The binder covered a target surface made up of helices and neighbouring loops, where exposed hydrophobic side chains lay among mostly acidic ones. The target was a response regulator from an unclassified Methanoculleus, possibly a single domain of the protein, and the binder was a helical minibinder of 73 residues. All structures and binding outcomes described here were computed, not measured.

Target sequence: MTEVPCQRIMVVDDDVFILEVMKELFEPEGIEVVAVESGDACIAELKKGFRGVVLMDIMMPRKDGWETIKEMLDLDLMEGNVVAMLTAKDVPDGELEYIKEHVIDYITKPFEADEIVTVVKGYLDYLA

Starting binder sequence: GKEEFIEKIDKLKTEFFGLVGDDIDDDFIEEVSDFLEENEDDDDYDKVYEELFKIFLKYLRKYLERKRRKRRQ

Backbone model:
Amino acid sequence: MTEVPCQRIMVVDDDVFILEVMKELFEPEGIEVVAVESGDACIAELKKGFRGVVLMDIMMPRKDGWETIKEMLDLDLMEGNVVAMLTAKDVPDGELEYIKEHVIDYITKPFEADEIVTVVKGYLDYLA
Amino acid sequence: GKEEFIEKIDKLKTEFFGLVGDDIDDDFIEEVSDFLEENEDDDDYDKVYEELFKIFLKYLRKYLERKRRKRRQ
């Protein structure tokens, strides 16, 4: 109980460069980054016990970010987590109304480094 | 193949320049240009991409370190 809780984010994106960006942004801030390349890998990490801020890319092959969130809901893996979407503006609003309730924010790519660090630290504070 | 390689490079460029904007180190431009010239006839596209990615990552780290120092001031 005496240790400071580890501040953790999971970044879910099939673009390895984005995964490296997130590591370089957050690890120097003392924030652990769990970087995964797919929705299936995201689910696996949640089942292993990851809880924290999840930055979820929308456009991924085979299983997109919305499908991944739907699976998180079906598997009861949302509790203890905060999810924010990484998006390129064209969010399909109509089909995703129900799922949008479970997303705290949308971060548009390309993002500014200082802005995303500030925003994500706010999400971490919300969880604390 | 070659089409996949071109697509990966375009994506890498888009993500990198989207992040750094016009705050580009002149050394980055020279190093990428020299690398591409030296490797223009290399058909091992996965190898060429991997090495190019390392150059982009090097300059990404320099950019982010500068931004972090400015924020601390």
């Amino acid at each position: 109980m005496t240790e400071v809780p580890c501040q953790r984010i999971m970044v879910v994106d099939d673009d390895v460069f984005i995964l490296e960006v997130m590591k370089e942004l957050f690890e120097p801030e003392g924030i652990e980054v769990v970087a995964v390349e797919s929705g299936d890998a995201c689910i696996a990490e949640l089942k292993k016990g990851f809880r924290g801020v999840v930055l979820m890319d929308i456009m991924m092959p085979r299983k997109d970010g919305w499908e991944t969130i739907k699976e998180m809901l079906d598997l009861d893996l949302m509790e203890g987590n905060v999810v924010a979407m990484l998006t390129a503006k064209d969010v399909p609003d109509g089909e995703l109304e129900y799922i949008k309730e479970h997303v705290i924010d949308y971060i548009t790519k390309p993002f500014e480094a200082d802005e995303i660090v500030t925003v994500v630290k706010g999400y971490l504070d919300y969880l604390a | 193949g070659k089409e996949e390689f071109i697509e990966k490079i375009d994506k890498l460029k888009t993500e990198f320049f989207g992040l750094v904007g016009d705050d580009i180190d002149d050394d980055f431009i020279e190093e990428v240009s020299d690398f591409l010239e030296e490797n223009e006839d290399d058909d091992d596209y996965d190898k060429v991409y991997e090495e190019l990615f390392k150059i982009f990552l090097k300059y990404l780290r320099k950019y982010l370190e500068r931004k972090r120092r400015k924020r601390r001031q």

In the starting model, the binder's first and third helices formed the interface. Binder Leu12, Glu15, Phe16, Phe53 and Leu60 surrounded target Phe17, while binder Lys11, Arg61 and Arg71 formed salt bridges to target acids. Each trial applied one or more swaps to the template, meaning the best design up to that point.

In trial 1, after Phe16Ser and Arg68Lys, the binder was predicted to hold the target more loosely than the template did. Binder Phe16 had rested against target Phe17, and binder Arg68 against target Pro28. The variant could not be placed on the target with confidence, so its contacts were unknown. Serine gave up an aromatic surface and lysine shortened a basic side chain, but neither could be blamed individually.

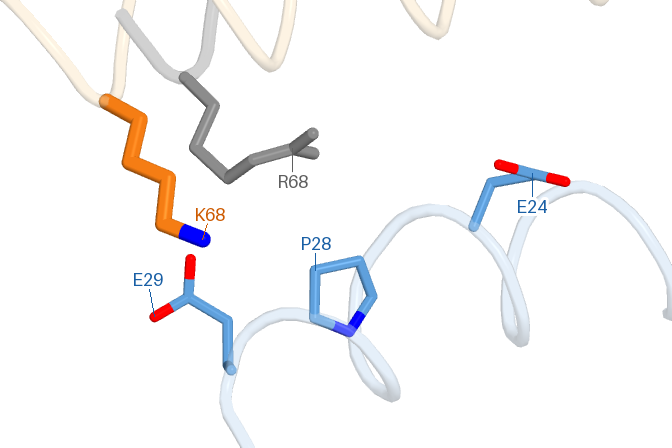
Arg68Lys near target Glu24, Pro28 and Glu29, with the old side chain in gray, the new one in orange and target residues in blue, as in all close-ups. Each close-up shows one of several predicted models, with close polar atoms joined by dashes; only those that persist from model to model count as bonds in the text.

Trial 2 made the swap Gly21Lys, and the predicted outcome was an improvement in binding. This binder loop position had made no stable contact. Lysine lay against target Glu112 and formed salt bridges with Glu112 and Asp114, probably supplying a charge that this acidic patch lacked. Binder Leu19 also gained backbone hydrogen bonds to target Phe111 and Ala113, and it touched target Phe17, which binder Leu60 left. The variant became the template.

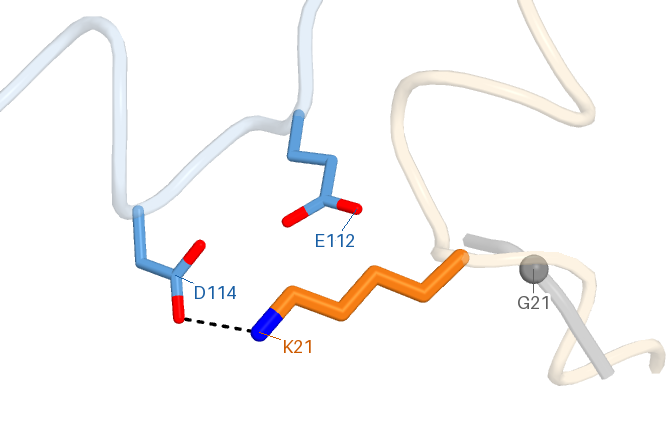
Gly21Lys near target Glu112 and Asp114, with the old binder laid onto the new pose.

Introducing Arg61Val in trial 3 sharply lowered the predicted affinity. Arg61, on the binder's third helix, had lain along target Glu24 and formed a salt bridge with it. No reliable pose emerged for the variant. Valine has neither the reach nor the charge for that pairing, which plausibly accounted for the loss.

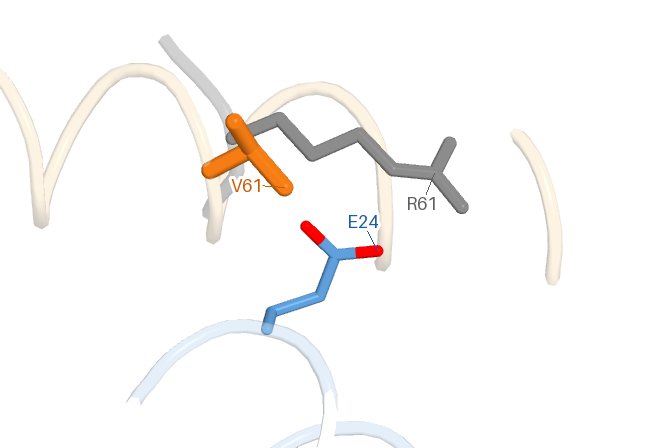
Arg61Val near target Glu24.

Trial 4, combining Glu15Ile and Arg61Tyr, was predicted to bind far more loosely than the template. Binder Glu15 had packed against target Phe17 and Ile18, close to the like charge of Asp15. Isoleucine might have relieved that repulsion, but tyrosine removed the positive charge facing target Glu24. The pose was uncertain, and because a swap at position 61 had been costly alone, the result said little about Ile15.

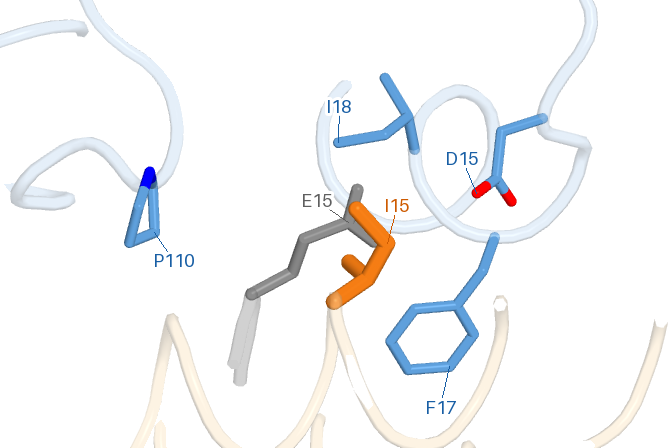
Glu15Ile near target Asp15, Phe17, Ile18 and Pro110.

In trial 5, Arg68Val was predicted to disfavor complex formation strongly. Arginine, near the end of the binder's third helix, had packed against target Pro28, whereas valine only grazed target Leu25. Farther away, binder Leu19 lost its contact with target Phe17 and its backbone hydrogen bonds to Phe111 and Ala113. The long arginine may have helped to set the binder's orientation.

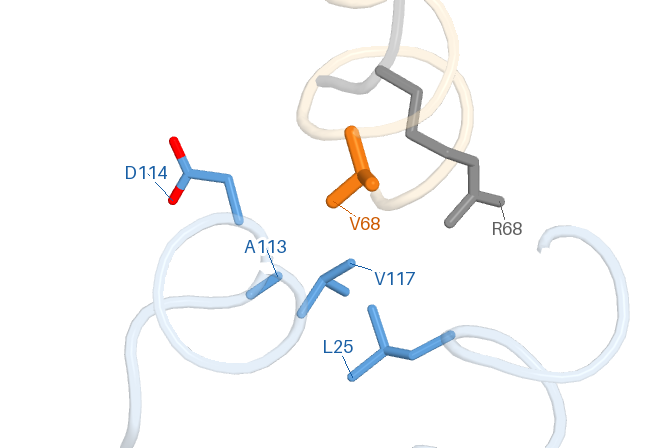
Arg68Val near target Leu25, Ala113, Asp114 and Val117, with the old binder laid onto the new pose.

Modelled engagement of the target by the Leu57Ile variant of trial 6 remained about the same. Both side chains packed against target Phe17 and Glu20 from the binder's third helix, and binder Thr14 picked up a contact with target Pro110. An isomer of the same size and hydrophobicity apparently filled the space equally well. The template kept its leucine.

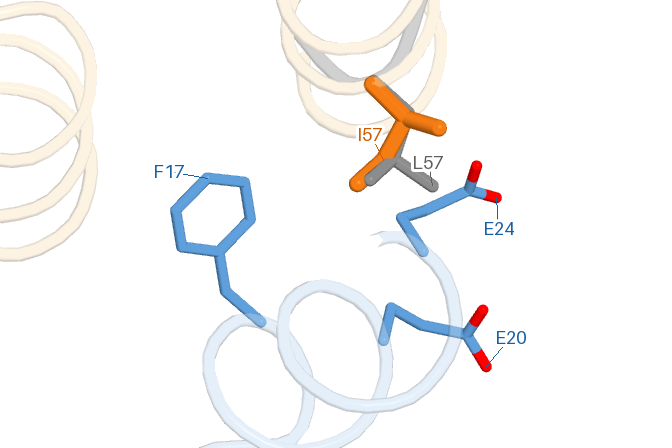
Leu57Ile near target Phe17, Glu20 and Glu24.

After Arg61Thr in trial 7, the binder was expected to hold the target much more loosely than the template did. As with valine and tyrosine, the model settled on no dependable pose. Threonine is polar but short and uncharged, so polarity alone seemed no substitute for arginine's salt bridge to target Glu24.

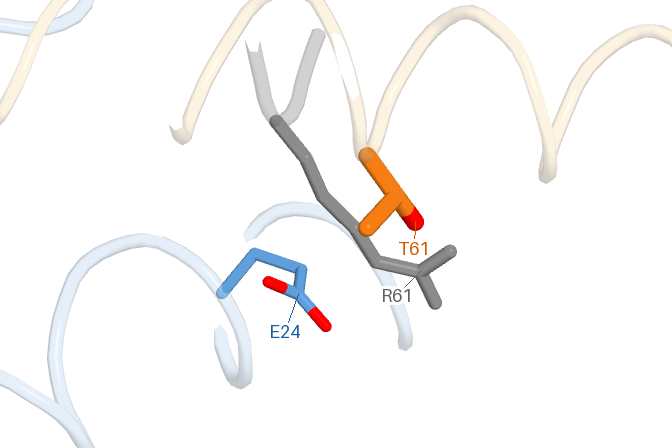
Arg61Thr near target Glu24.

Trial 8 made the swap Leu57Ala, and the outcome was a large decline in predicted binding. Alanine no longer reached target Phe17 or Glu20. Binder Leu60 took up contacts with both, but binder Lys11 lost its salt bridge to target Asp15, and binder Leu19 lost its backbone hydrogen bond to target Phe111. Together with the neutral isoleucine result, this suggested that position 57 needed hydrophobic bulk.

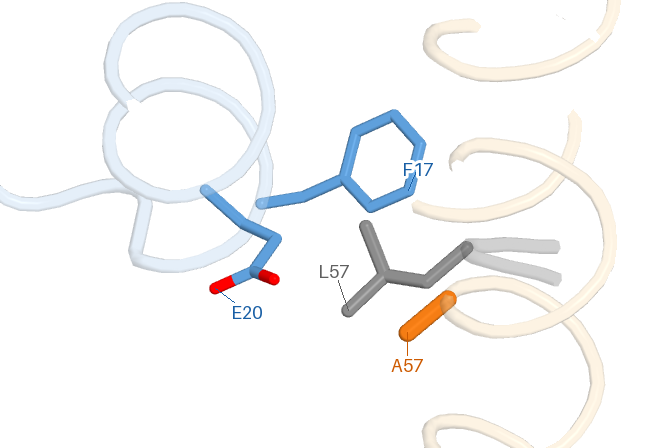
Leu57Ala near target Phe17 and Glu20.

Introducing Lys11Ser and Tyr49Phe in trial 9 greatly reduced the computed affinity. Lys11, on the binder's first helix, had packed against target Asp15 and formed a salt bridge with it, while serine made only a glancing contact. The bridge from binder Lys21 to target Glu112 also disappeared. Neither residue at binder position 49 made a lasting target contact. The lost charge was therefore the likelier cause, although an effect of Phe49 on the binder's fold could not be excluded.

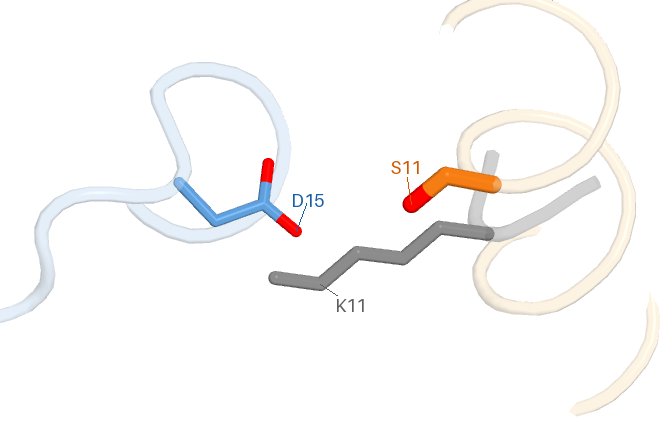
Lys11Ser near target Asp15.

Trial 10, Leu64Met, was probably indistinguishable from the template in predicted binding. Leucine, on the binder's third helix, had touched target Glu24 and Leu25. Methionine kept Leu25 but exchanged Glu24 for Ala113 and Asp114, and binder Tyr63 gained a hydrogen bond to target Glu112. These gains may have been offset by the loss of the Leu19 backbone bond to target Phe111 and the Lys21 bridge to target Glu112. The swap was not retained.

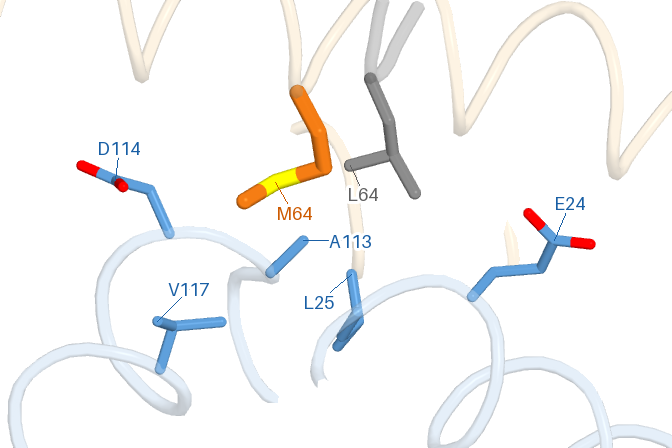
Leu64Met near target Glu24, Leu25, Ala113, Asp114 and Val117.

In trial 11, Leu19Val was predicted to disfavor complex formation. From the binder's first helix, leucine had contacted target Phe17, Val21, Phe111 and Ala113, with its backbone hydrogen bonded to the last two. Valine kept only the contact with Val21, and binder Lys11 lost its bridge to target Asp15. The shorter side chain apparently could not span the hydrophobic patch between the target's helix and loop.

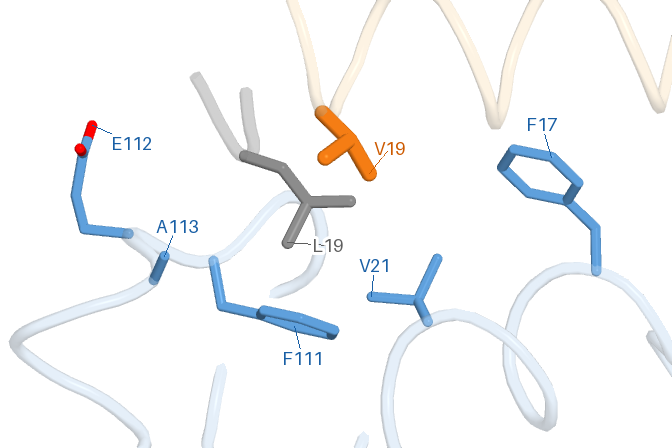
Leu19Val near target Phe17, Val21, Phe111, Glu112 and Ala113.

In trial 12, predicted engagement of the target by the variant carrying Leu12Met and Phe16Tyr intensified. On the binder's first helix, Met12 packed against target Phe17 as leucine had, whereas Tyr16 touched that ring less than phenylalanine had. Binder Glu15 moved away from the like-charged target Asp15 and against Lys109, and binder Thr14 reached target Pro110, although binder Lys11 also approached the like-charged Lys109. A small repositioning of the helix may have helped, but neither swap could be credited alone. Both entered the template.

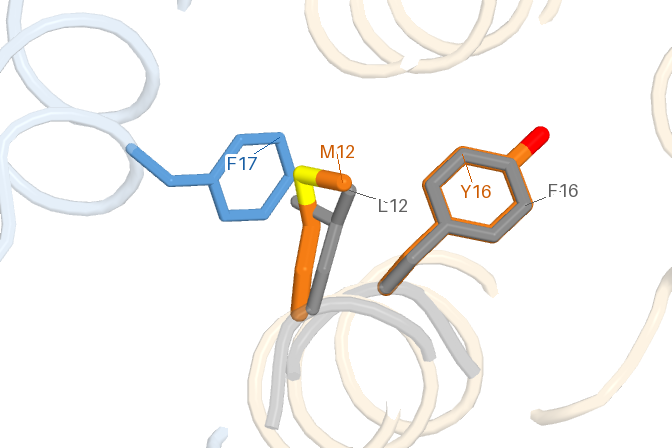
Leu12Met and Phe16Tyr near target Phe17.

After Leu19Tyr and Leu64Lys in trial 13, the binder was predicted to hold the target far more loosely than the template did. Binder Leu19 had contacted target Val21, Phe111 and Ala113, and binder Leu64 had contacted target Glu24 and Leu25. The variant's placement was too uncertain to interpret. Tyrosine may have been too bulky, or lysine's charge poorly suited to Leu25, and the trial did not distinguish these possibilities.

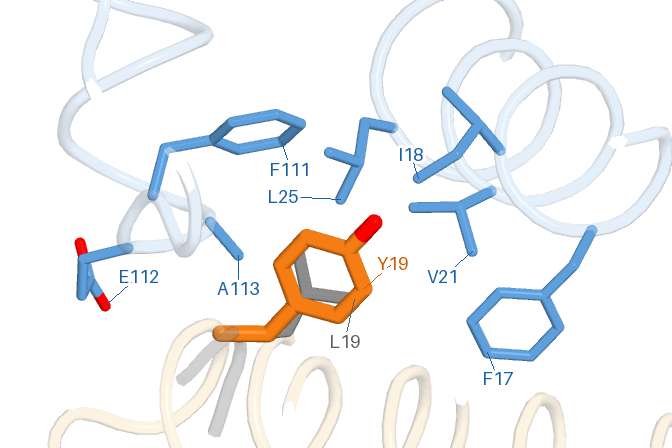
Leu19Tyr near target Phe17, Ile18, Val21, Leu25, Phe111, Glu112 and Ala113.

Trial 14 made the swap Phe53Met, and the outcome was a large improvement in predicted binding. Phenylalanine, on the binder's third helix, had packed against target Val16, Phe17 and Glu20. Methionine kept the hydrophobic partners and released Glu20, while binder Leu57 gained a contact with target Val21. The slimmer, more flexible side chain may have let the helix seat better, though the contacts only partly explained so large a gain. This variant became the template.

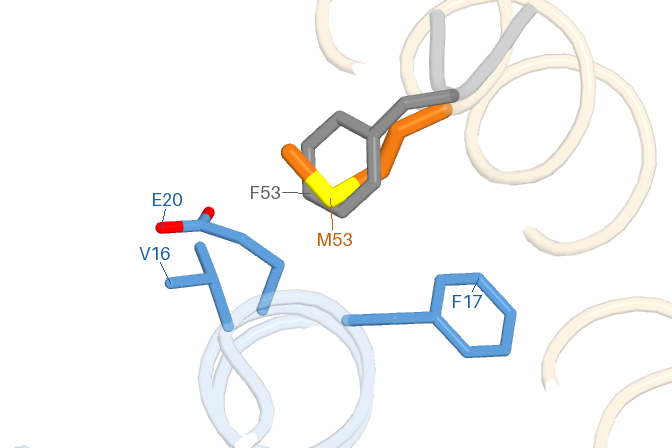
Phe53Met near target Val16, Phe17 and Glu20.

Introducing Met53Phe and Tyr63Trp in trial 15 lowered the predicted affinity by a wide margin. The restored phenylalanine again touched target Glu20, and binder Leu57 lost target Val21. Binder Trp63 reached target Ala113, where tyrosine had made no consistent contact. Given the preceding trial, the reversion at position 53 could have explained the decline, and tryptophan's own effect remained unknown.

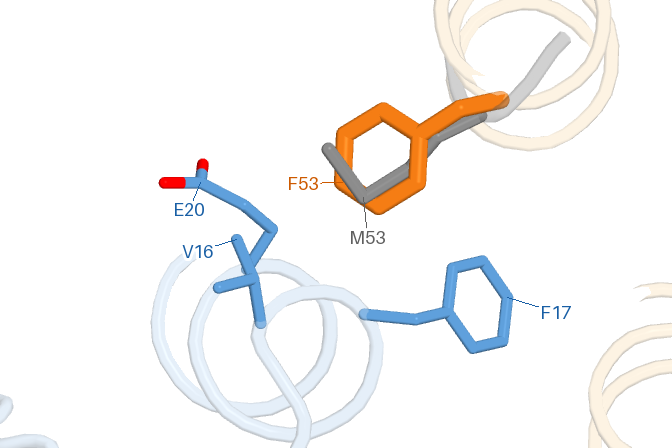
Met53Phe near target Val16, Phe17 and Glu20.

Trial 16, Leu19Ala, was predicted to bind more loosely than the template. Alanine preserved the backbone hydrogen bonds to target Phe111 and Ala113 but lost the packing against those residues and Val21. No other contacts changed, which suggested that the leucine side chain contributed in its own right, consistent with the valine result.

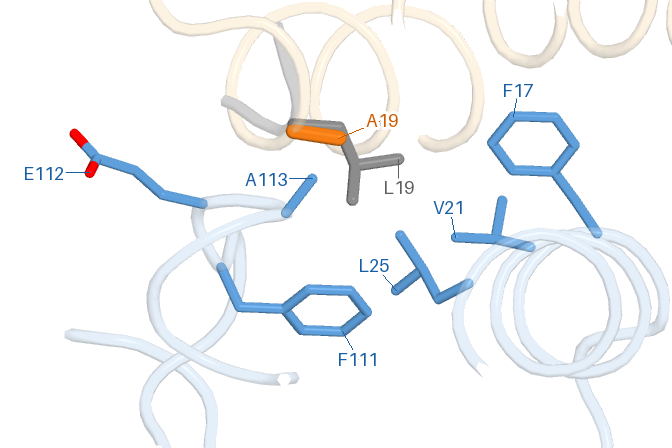
Leu19Ala near target Phe17, Val21, Leu25, Phe111, Glu112 and Ala113.

In trial 17, Asp22Gly left predicted complex formation essentially unaffected. Neither aspartate nor glycine at this binder loop position made a stable contact with the target. Although it adjoined Lys21, the position apparently lay too far from the acidic surface for its charge to matter. The template kept Asp22.

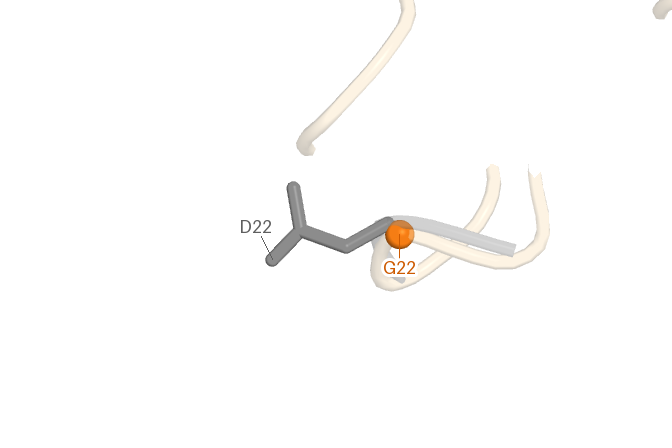
Asp22Gly, with no target residue close enough to be drawn.

Modelled engagement of the target by the Met12Gln variant of trial 18 waned steeply. Glutamine still touched target Phe17 and added a hydrogen bond to target Asp15. However, binder Glu15 lost its packing against target Phe17 and Ile18, and binder Thr14 lost target Pro110. A polar amide, where leucine and methionine had both served, probably disturbed the seating of the first helix by more than the new bond repaid. Met12 was retained.

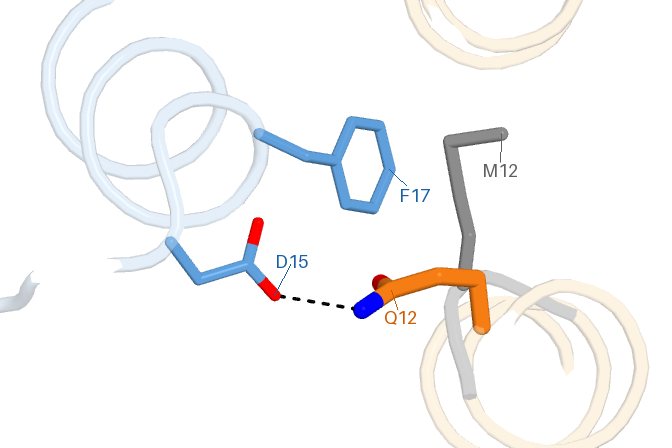
Met12Gln near target Asp15 and Phe17.

The best design overall was that of trial 14, which carried Leu12Met, Phe16Tyr, Gly21Lys and Phe53Met. It was predicted to bind far better than the starting design, and its interface was modelled with confidence.

Final binder sequence: GKEEFIEKIDKMKTEYFGLVKDDIDDDFIEEVSDFLEENEDDDDYDKVYEELMKIFLKYLRKYLERKRRKRRQ

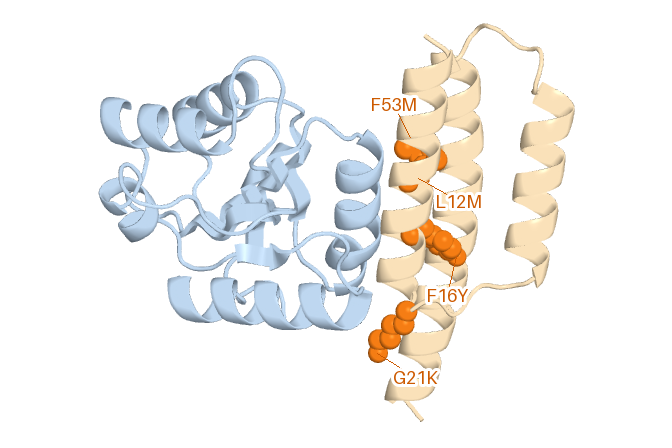
The whole final complex, with the target in pale blue, the binder in pale orange and the side chains that differ from the start as orange spheres.

The predictions favored a hydrophobic centre on target Val16, Phe17, Val21 and Leu25, bordered by positive charges. In the centre, they favored methionine over phenylalanine at binder position 53, leucine or isoleucine at 57, leucine or methionine at 64, and a nonpolar side chain at 12, where methionine had been adopted together with Tyr16. Leucine was preferred at binder position 19, where it packed against target Val21, Phe111 and Ala113 while its backbone bonded to the last two.

At the border, the predictions favored long basic side chains on the binder: Lys21 facing target Glu112, Arg61 facing Glu24, Arg68 lying against Pro28 and bridging to Glu29 in the final model, and, on less direct evidence, Lys11 facing Asp15. The changes to avoid, by the same predictions, were replacing these basic residues with short or uncharged ones, shrinking the side chains at 19 and 57, restoring the aromatic ring at 53, and placing a polar amide at 12 beside target Phe17.